Q: What is the target, and where does the binder sit?

A: It is the epsilon chain of chloroplast ATP synthase from rosids. The site is a surface of beta strands and adjoining loops, which a 93-residue minibinder meets with its second and third helices and a short strand.

Q: Here is the target sequence: MTLNLCVMTSKRILWDSKVKVKEIILSTDSGQIGVLPNHIPTVTGLDMGVLKIRLNEQWFTIAVMGGFARIVNNEIMVFAHDAERGSDIDPQEAQQTLQIAEDHLRKAKAEGEETTEADQAVKRAKLRIKAIHAISVTSEYVQIEEPTA

And here is the starting binder: DEYKRERRRILKELQEEAKELLEQVKRDGKFDERIEAIVDDMISFLGKLIRIADSIDEEFFERIRKFFREFLELLKNGDAADIEAAGARRRRR

Predicted starting complex, target first:
Amino acid sequence: MTLNLCVMTSKRILWDSKVKVKEIILSTDSGQIGVLPNHIPTVTGLDMGVLKIRLNEQWFTIAVMGGFARIVNNEIMVFAHDAERGSDIDPQEAQQTLQIAEDHLRKAKAEGEETTEADQAVKRAKLRIKAIHAISVTSEYVQIEEPTA
Amino acid sequence: DEYKRERRRILKELQEEAKELLEQVKRDGKFDERIEAIVDDMISFLGKLIRIADSIDEEFFERIRKFFREFLELLKNGDAADIEAAGARRRRR
Repeated sequence: MTLNLCVMTSKRILWDSKVKVKEIILSTDSGQIGVLPNHIPTVTGLDMGVLKIRLNEQWFTIAVMGGFARIVNNEIMVFAHDAERGSDIDPQEAQQTLQIAEDHLRKAKAEGEETTEADQAVKRAKLRIKAIHAISVTSEYVQIEEPTA
Repeated sequence: DEYKRERRRILKELQEEAKELLEQVKRDGKFDERIEAIVDDMISFLGKLIRIADSIDEEFFERIRKFFREFLELLKNGDAADIEAAGARRRRR
């Protein structure tokens, strides 16, 4: 038994499952939701988090910057405000972006400035790193076949 | 041009349906504030899609239409006890 997954933003489809998915893990503000076949009808808001997708023994990730999802009849559709496939993220660039975001936050705090945007930039950068690490635990990711739009 | 005008019309209708649903949900208290937050986010997202309706390709548009129609029908016609809501839109303090 499998799931059909579609992940999209307002600009494009990042995942459109012609490849049957075994399990999905979604991040919400109340915690993670694990979705297996025959999950009850569910609607959820999504927090900034890593969407994890299992194809047999292999996991793929998408960094999701908020959104909402519908789970019905083994179909999961995710609309994200912004999203990035973990396999598309350059690890070196992601680390540099995190460092820049952290430095900016540190300076904003030291100067007594509003930190909301700087906090969000750090959260986004950490999420991108988390999405990379969830893939890279296994060295066999060099031949990842993901559905694309 | 007729296809593009029709797509924009359909997206506007879905957004108006979502707005009407939000008002009904707030009035009846049928669903909790997590559902209200989700529907409010859907209204905003549909607004973005309306702005770019002319550049949405036909296949992508059909996926969008199916999703929102089914989502809204689930909330309008479904029993609140049979629909699980998880997570809520983040709120500022």

What kind of evidence are we discussing?

A: All structures and outcomes are computed, with no experimental confirmation. Each step is compared with the baseline, the best design up to that point.

Q: Is any binding penalty predicted from L74->F in the binder's third helix?

A: None; the prediction is a bonus, and the mutation joins the baseline. Leucine only grazes the target's V43 and V72. Phenylalanine rests against both and also reaches P41 and R70. The larger ring probably covers a mostly nonpolar patch that leucine leaves open.

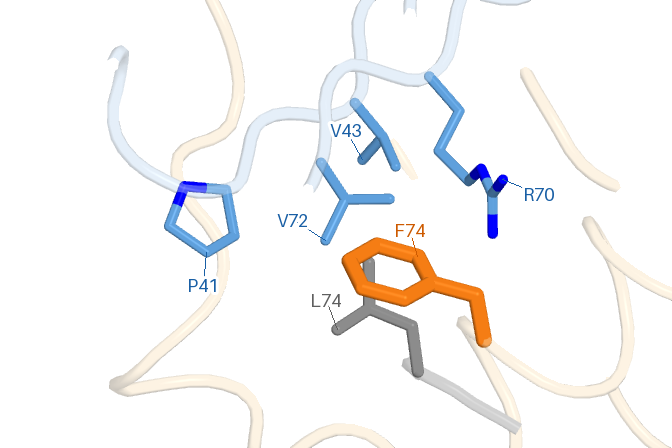
L74->F beside target P41, V43, R70 and V72, with the old side chain gray, the new one orange and target residues blue. Here and below, any dashes link polar atoms that lie close in one sampled model; only those that persist from model to model count as bonds in the text.

Q: After I83->E, in the loop before the binder's strand, is the binder expected to attach better?

A: No, it is expected to attach less well, so I83 stays. Isoleucine lightly touches target P41 and V43, whereas glutamate makes no lasting contact. The binder's neighboring E84 also loses its packing on I40 and T42 and its backbone hydrogen bond to P41. A charge beside this nonpolar patch may unsettle the start of the strand.

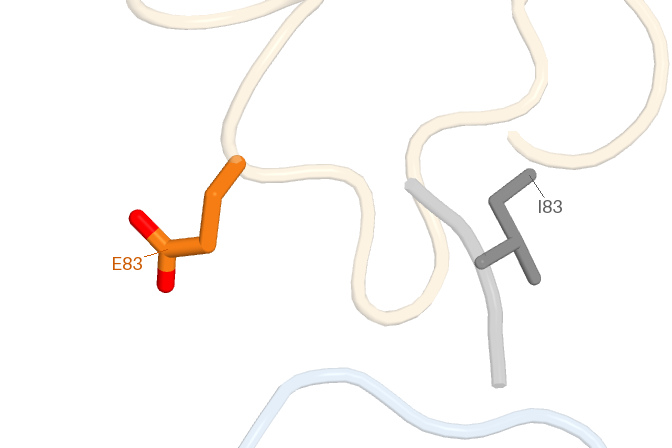
I83->E, with the old binder laid onto the new pose and no target residue near enough to draw.

Q: Would the F67->A variant, in the third helix, be predicted to bind less well than the baseline?

A: No, it is predicted to bind better, and it becomes the baseline. Phenylalanine lies against target M8, F68, M77 and F79, while alanine keeps only F79. Contact with M8 also passes from the binder's F60 to its I64. The lost contacts don't explain a gain, though the ring may crowd this spot, with alanine letting the helix settle more comfortably.

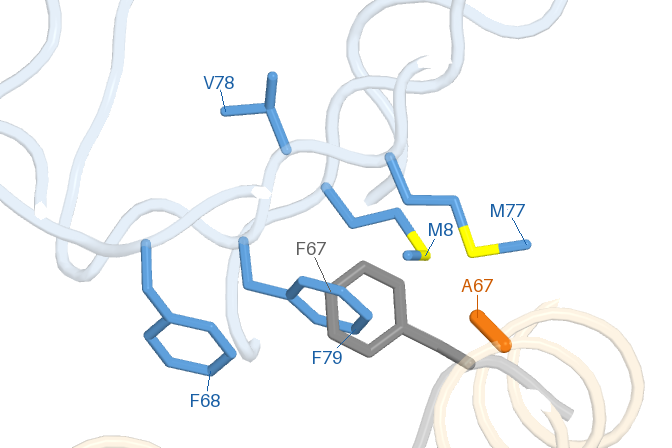
F67->A with target M8, F68, M77, V78 and F79.

Q: Describe the predicted binding of F45->L, in the second helix, compared with the baseline.

A: It binds far more weakly in the model, so F45 remains. The ring spans target T9, S10, F68 and F79; leucine keeps only F68 and picks up H81. Although binder I38 gains contact with G45, binder I64 loses M8, R63 loses C6, and E84 loses its backbone bond to P41. Leucine is hydrophobic too, so the ring's shape and reach seem to matter.

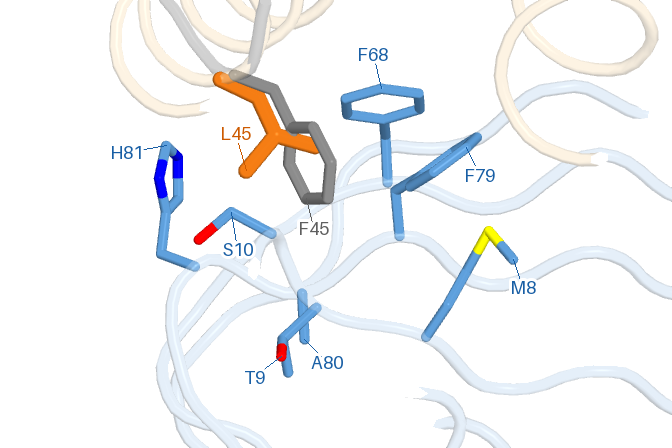
F45->L with target M8, T9, S10, F68, F79, A80 and H81.

Q: Is M42->A, in the same helix, expected to enhance or reduce affinity?

A: It is expected to do neither, and the baseline keeps M42. Both side chains touch target F68. Nearby contacts shuffle, with binder F45 gaining A80 and binder F71 losing A69, among other changes. Methionine's extra length appears to add little.

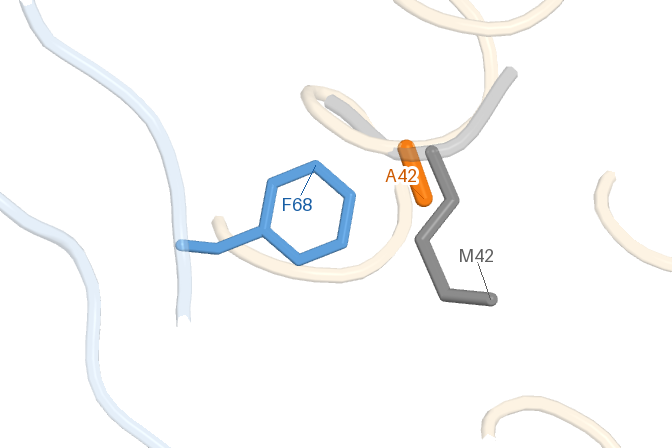
M42->A next to target F68.

Q: What is the verdict on F71->D in the third helix: a predicted help, a hindrance, or neither?

A: A large predicted hindrance, and it is dropped. Phenylalanine nestles among target V43, F68, A69, R70 and F79. Aspartate contacts only R70, forming a salt bridge. The binder shifts on the target, and its F45, K48 and I52 lose contacts with target F68, H81 and K11, respectively. An ion pair apparently cannot replace a ring filling this hydrophobic spot.

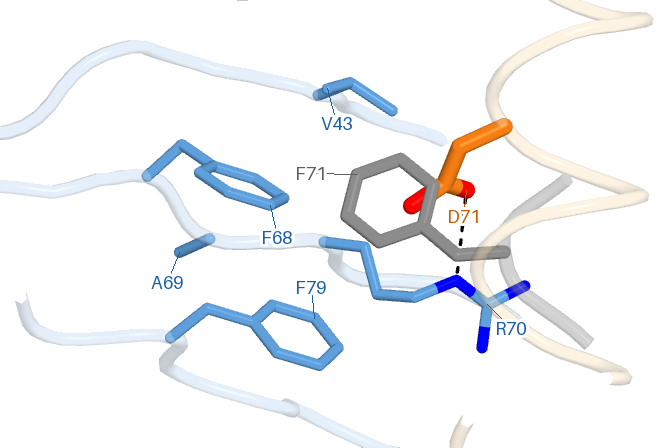
F71->D with target V43, F68, A69, R70 and F79.

Q: Does the model show any binding penalty from I35->L in the second helix?

A: None, and no bonus either, so I35 is retained. Isoleucine just brushes target V43, and leucine has no consistent contact. Binder L75 gains V43, while binder E84 and A86 lose their backbone bonds to it. The contacts don't explain why those losses carry no clear cost.

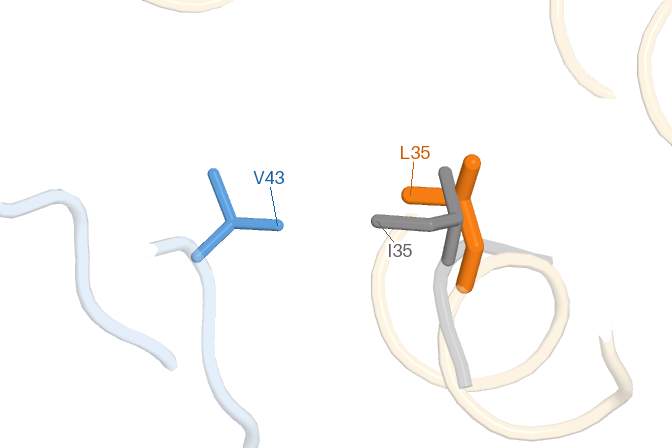
I35->L near target V43.

Q: With A85->V in its strand, is the binder predicted to attach better than before?

A: Yes, it attaches better in the prediction, and V85 is carried forward. Either residue makes only glancing contact with target V43. The changes lie elsewhere: binder A86 gains a backbone hydrogen bond to G45, binder I38 packs against G45, and binder I52 loses K11. Valine favors strand conformations, so it may steady the pairing with the target's strand.

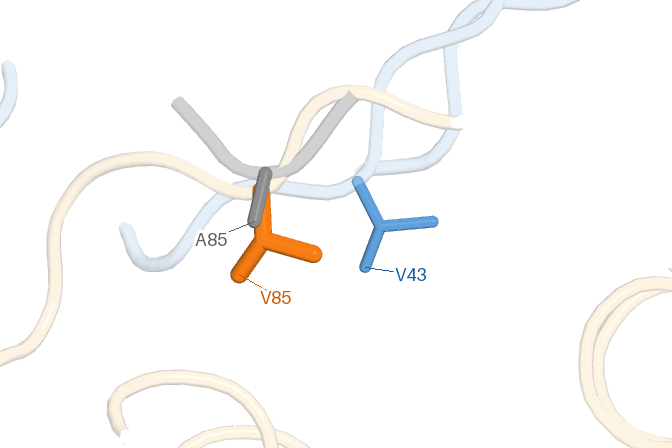
A85->V near target V43.

Q: Would A86->I, the next position along, be expected to bind less well than the baseline?

A: No, it is expected to bind about as well, and A86 stays. Both residues make backbone hydrogen bonds with target V43, T44 and G45. Isoleucine adds packing on T28, T42 and T44, and target D29 gains a salt bridge to binder R34 and a backbone bond to binder G87. These additions bring no clear benefit, which suggests the shared backbone pairing is what counts.

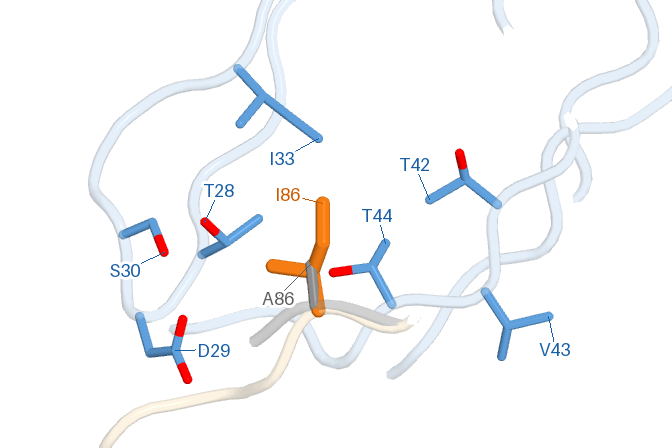
A86->I with target T28, D29, S30, I33, T42, V43 and T44.

Q: How does E84->Q, also in the strand, compare with the baseline in modelled binding?

A: Its modelled binding is about the same, so it is not adopted. Glutamine, like glutamate, lies against target I40 and T42 and pairs through its backbone with P41 and V43. The negative charge seems dispensable.

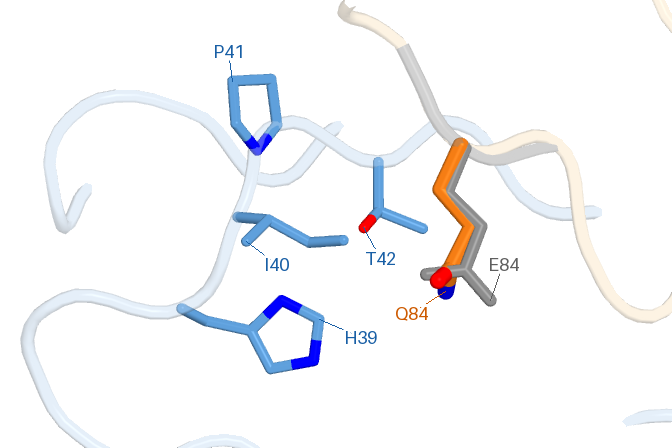
E84->Q with target H39, I40, P41 and T42.

Q: Is F71->T expected to be affinity-enhancing or affinity-reducing?

A: It is expected to be strongly reducing, and F71 stays. Threonine only skims target F68, R70 and F79, and no longer reaches V43 or A69. Binder F45 loses target F68, A67 loses M77, and F74 loses R70. Since threonine is uncharged, aspartate's charge is unlikely to be the whole problem at this position. Both remove a large ring that seems to support the surrounding packing.

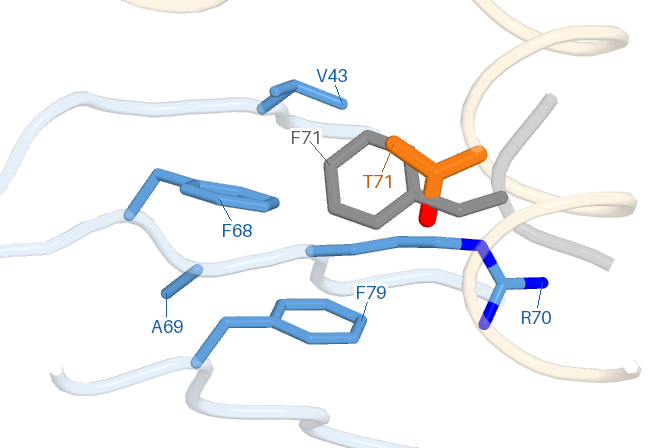
F71->T with target V43, F68, A69, R70 and F79.

Q: And F45->L on the present baseline, which includes V85: a help, a hindrance, or neither for predicted binding?

A: Again a large predicted hindrance, and it is discarded. This time leucine touches target F68, F79, A80 and H81, but it still misses T9 and S10. Binder K48 loses its hydrogen bond to H81, and binder I64 again loses M8. Both leucine variants give up the T9 and S10 loop, so bridging from there to the target's aromatic residues may be the ring's main job.

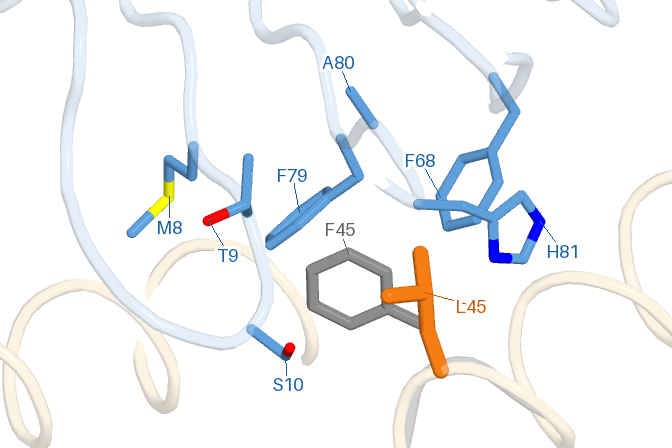
F45->L in the V85 design, with target M8, T9, S10, F68, F79, A80 and H81.

Q: Is a binding penalty expected from K19->E in the first helix?

A: None is expected, nor any bonus, and K19 remains. Neither residue keeps contact with the target, which probably explains why reversing the charge matters so little.

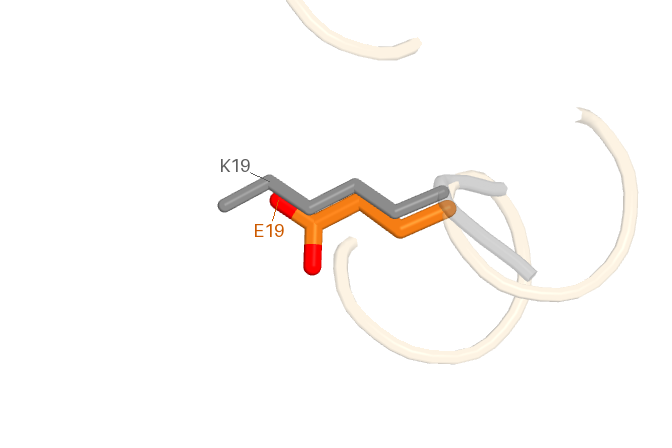
K19->E, with no target residue close enough to draw.

Q: After D82->Y, in the loop before the strand, does the modelled binder attach better?

A: No, it attaches less well in the model, so D82 is kept. Tyrosine, like aspartate, scarcely meets target P41, so its ring finds nothing to pack against. Binder I52 regains K11, but binder A86 loses its backbone bond to G45. Aspartate may suit the loop shape that positions the strand.

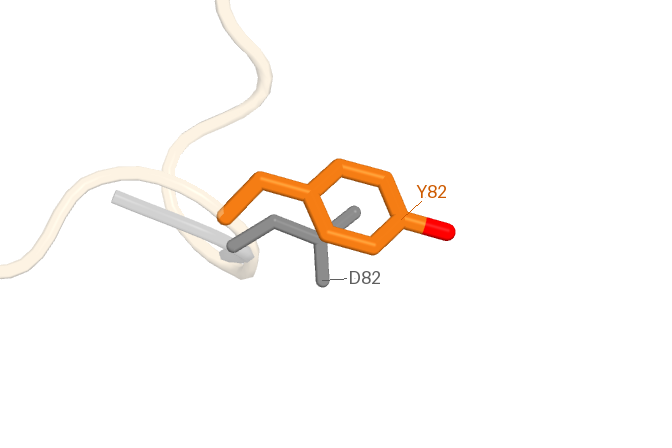
D82->Y, with no target residue within drawing range.

Q: Would R89->H, in the loop after the strand, be predicted to bind less well than the baseline?

A: No, it is predicted to bind about as well, and R89 stays. Both residues form a backbone hydrogen bond with target D29, an interaction that doesn't appear to need arginine's side chain.

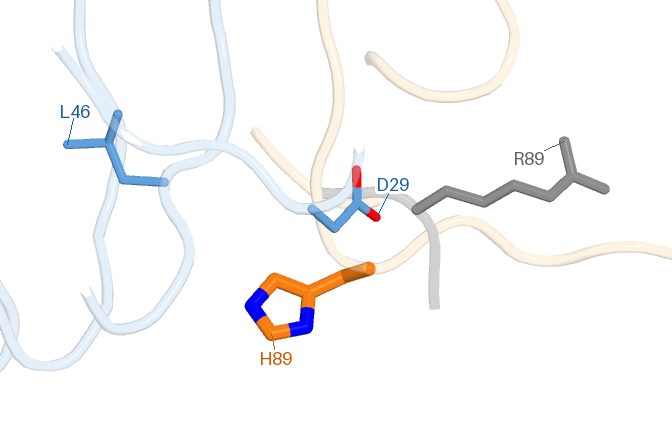
R89->H with target D29 and L46.

Q: Which design is best overall?

A: The one carrying L74->F/F67->A/A85->V. It is predicted to bind far better than the starting design, and its interface is modelled with confidence.

Its sequence is: DEYKRERRRILKELQEEAKELLEQVKRDGKFDERIEAIVDDMISFLGKLIRIADSIDEEFFERIRKAFREFLEFLKNGDAADIEVAGARRRRR

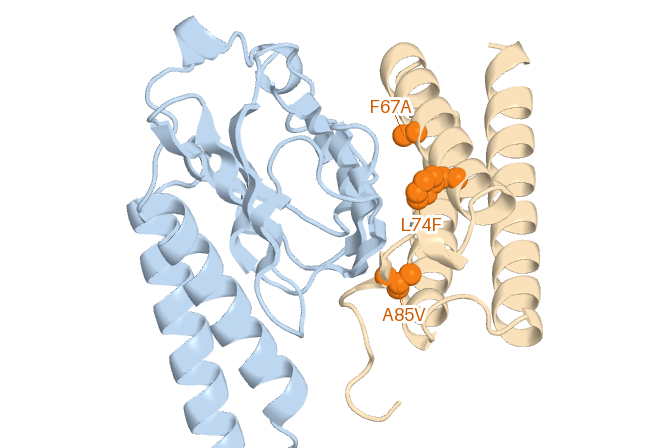
The final complex, with the target pale blue, the binder pale orange and side chains that differ from the start shown as orange spheres.

Q: What does this target want from a binder?

A: The predictions favor large aromatic side chains at binder positions 45, 71 and 74. F45 links the target's T9 and S10 loop to F68 and F79, F71 fills the space among V43, F68 and F79, and F74 covers P41, V43 and V72. Position 67, facing target M77 and F79, does better with alanine than with a ring.

They also favor a strand paired along target P41 to G45 through the backbones of binder positions 84 and 86, with valine at 85, and D82 and I83 kept in the approaching loop. The substitutions tried at binder positions 19, 35, 42, 84, 86 and 89 make little predicted difference. The changes to avoid are leucine at 45, small polar or charged residues at 71, glutamate at 83 and tyrosine at 82.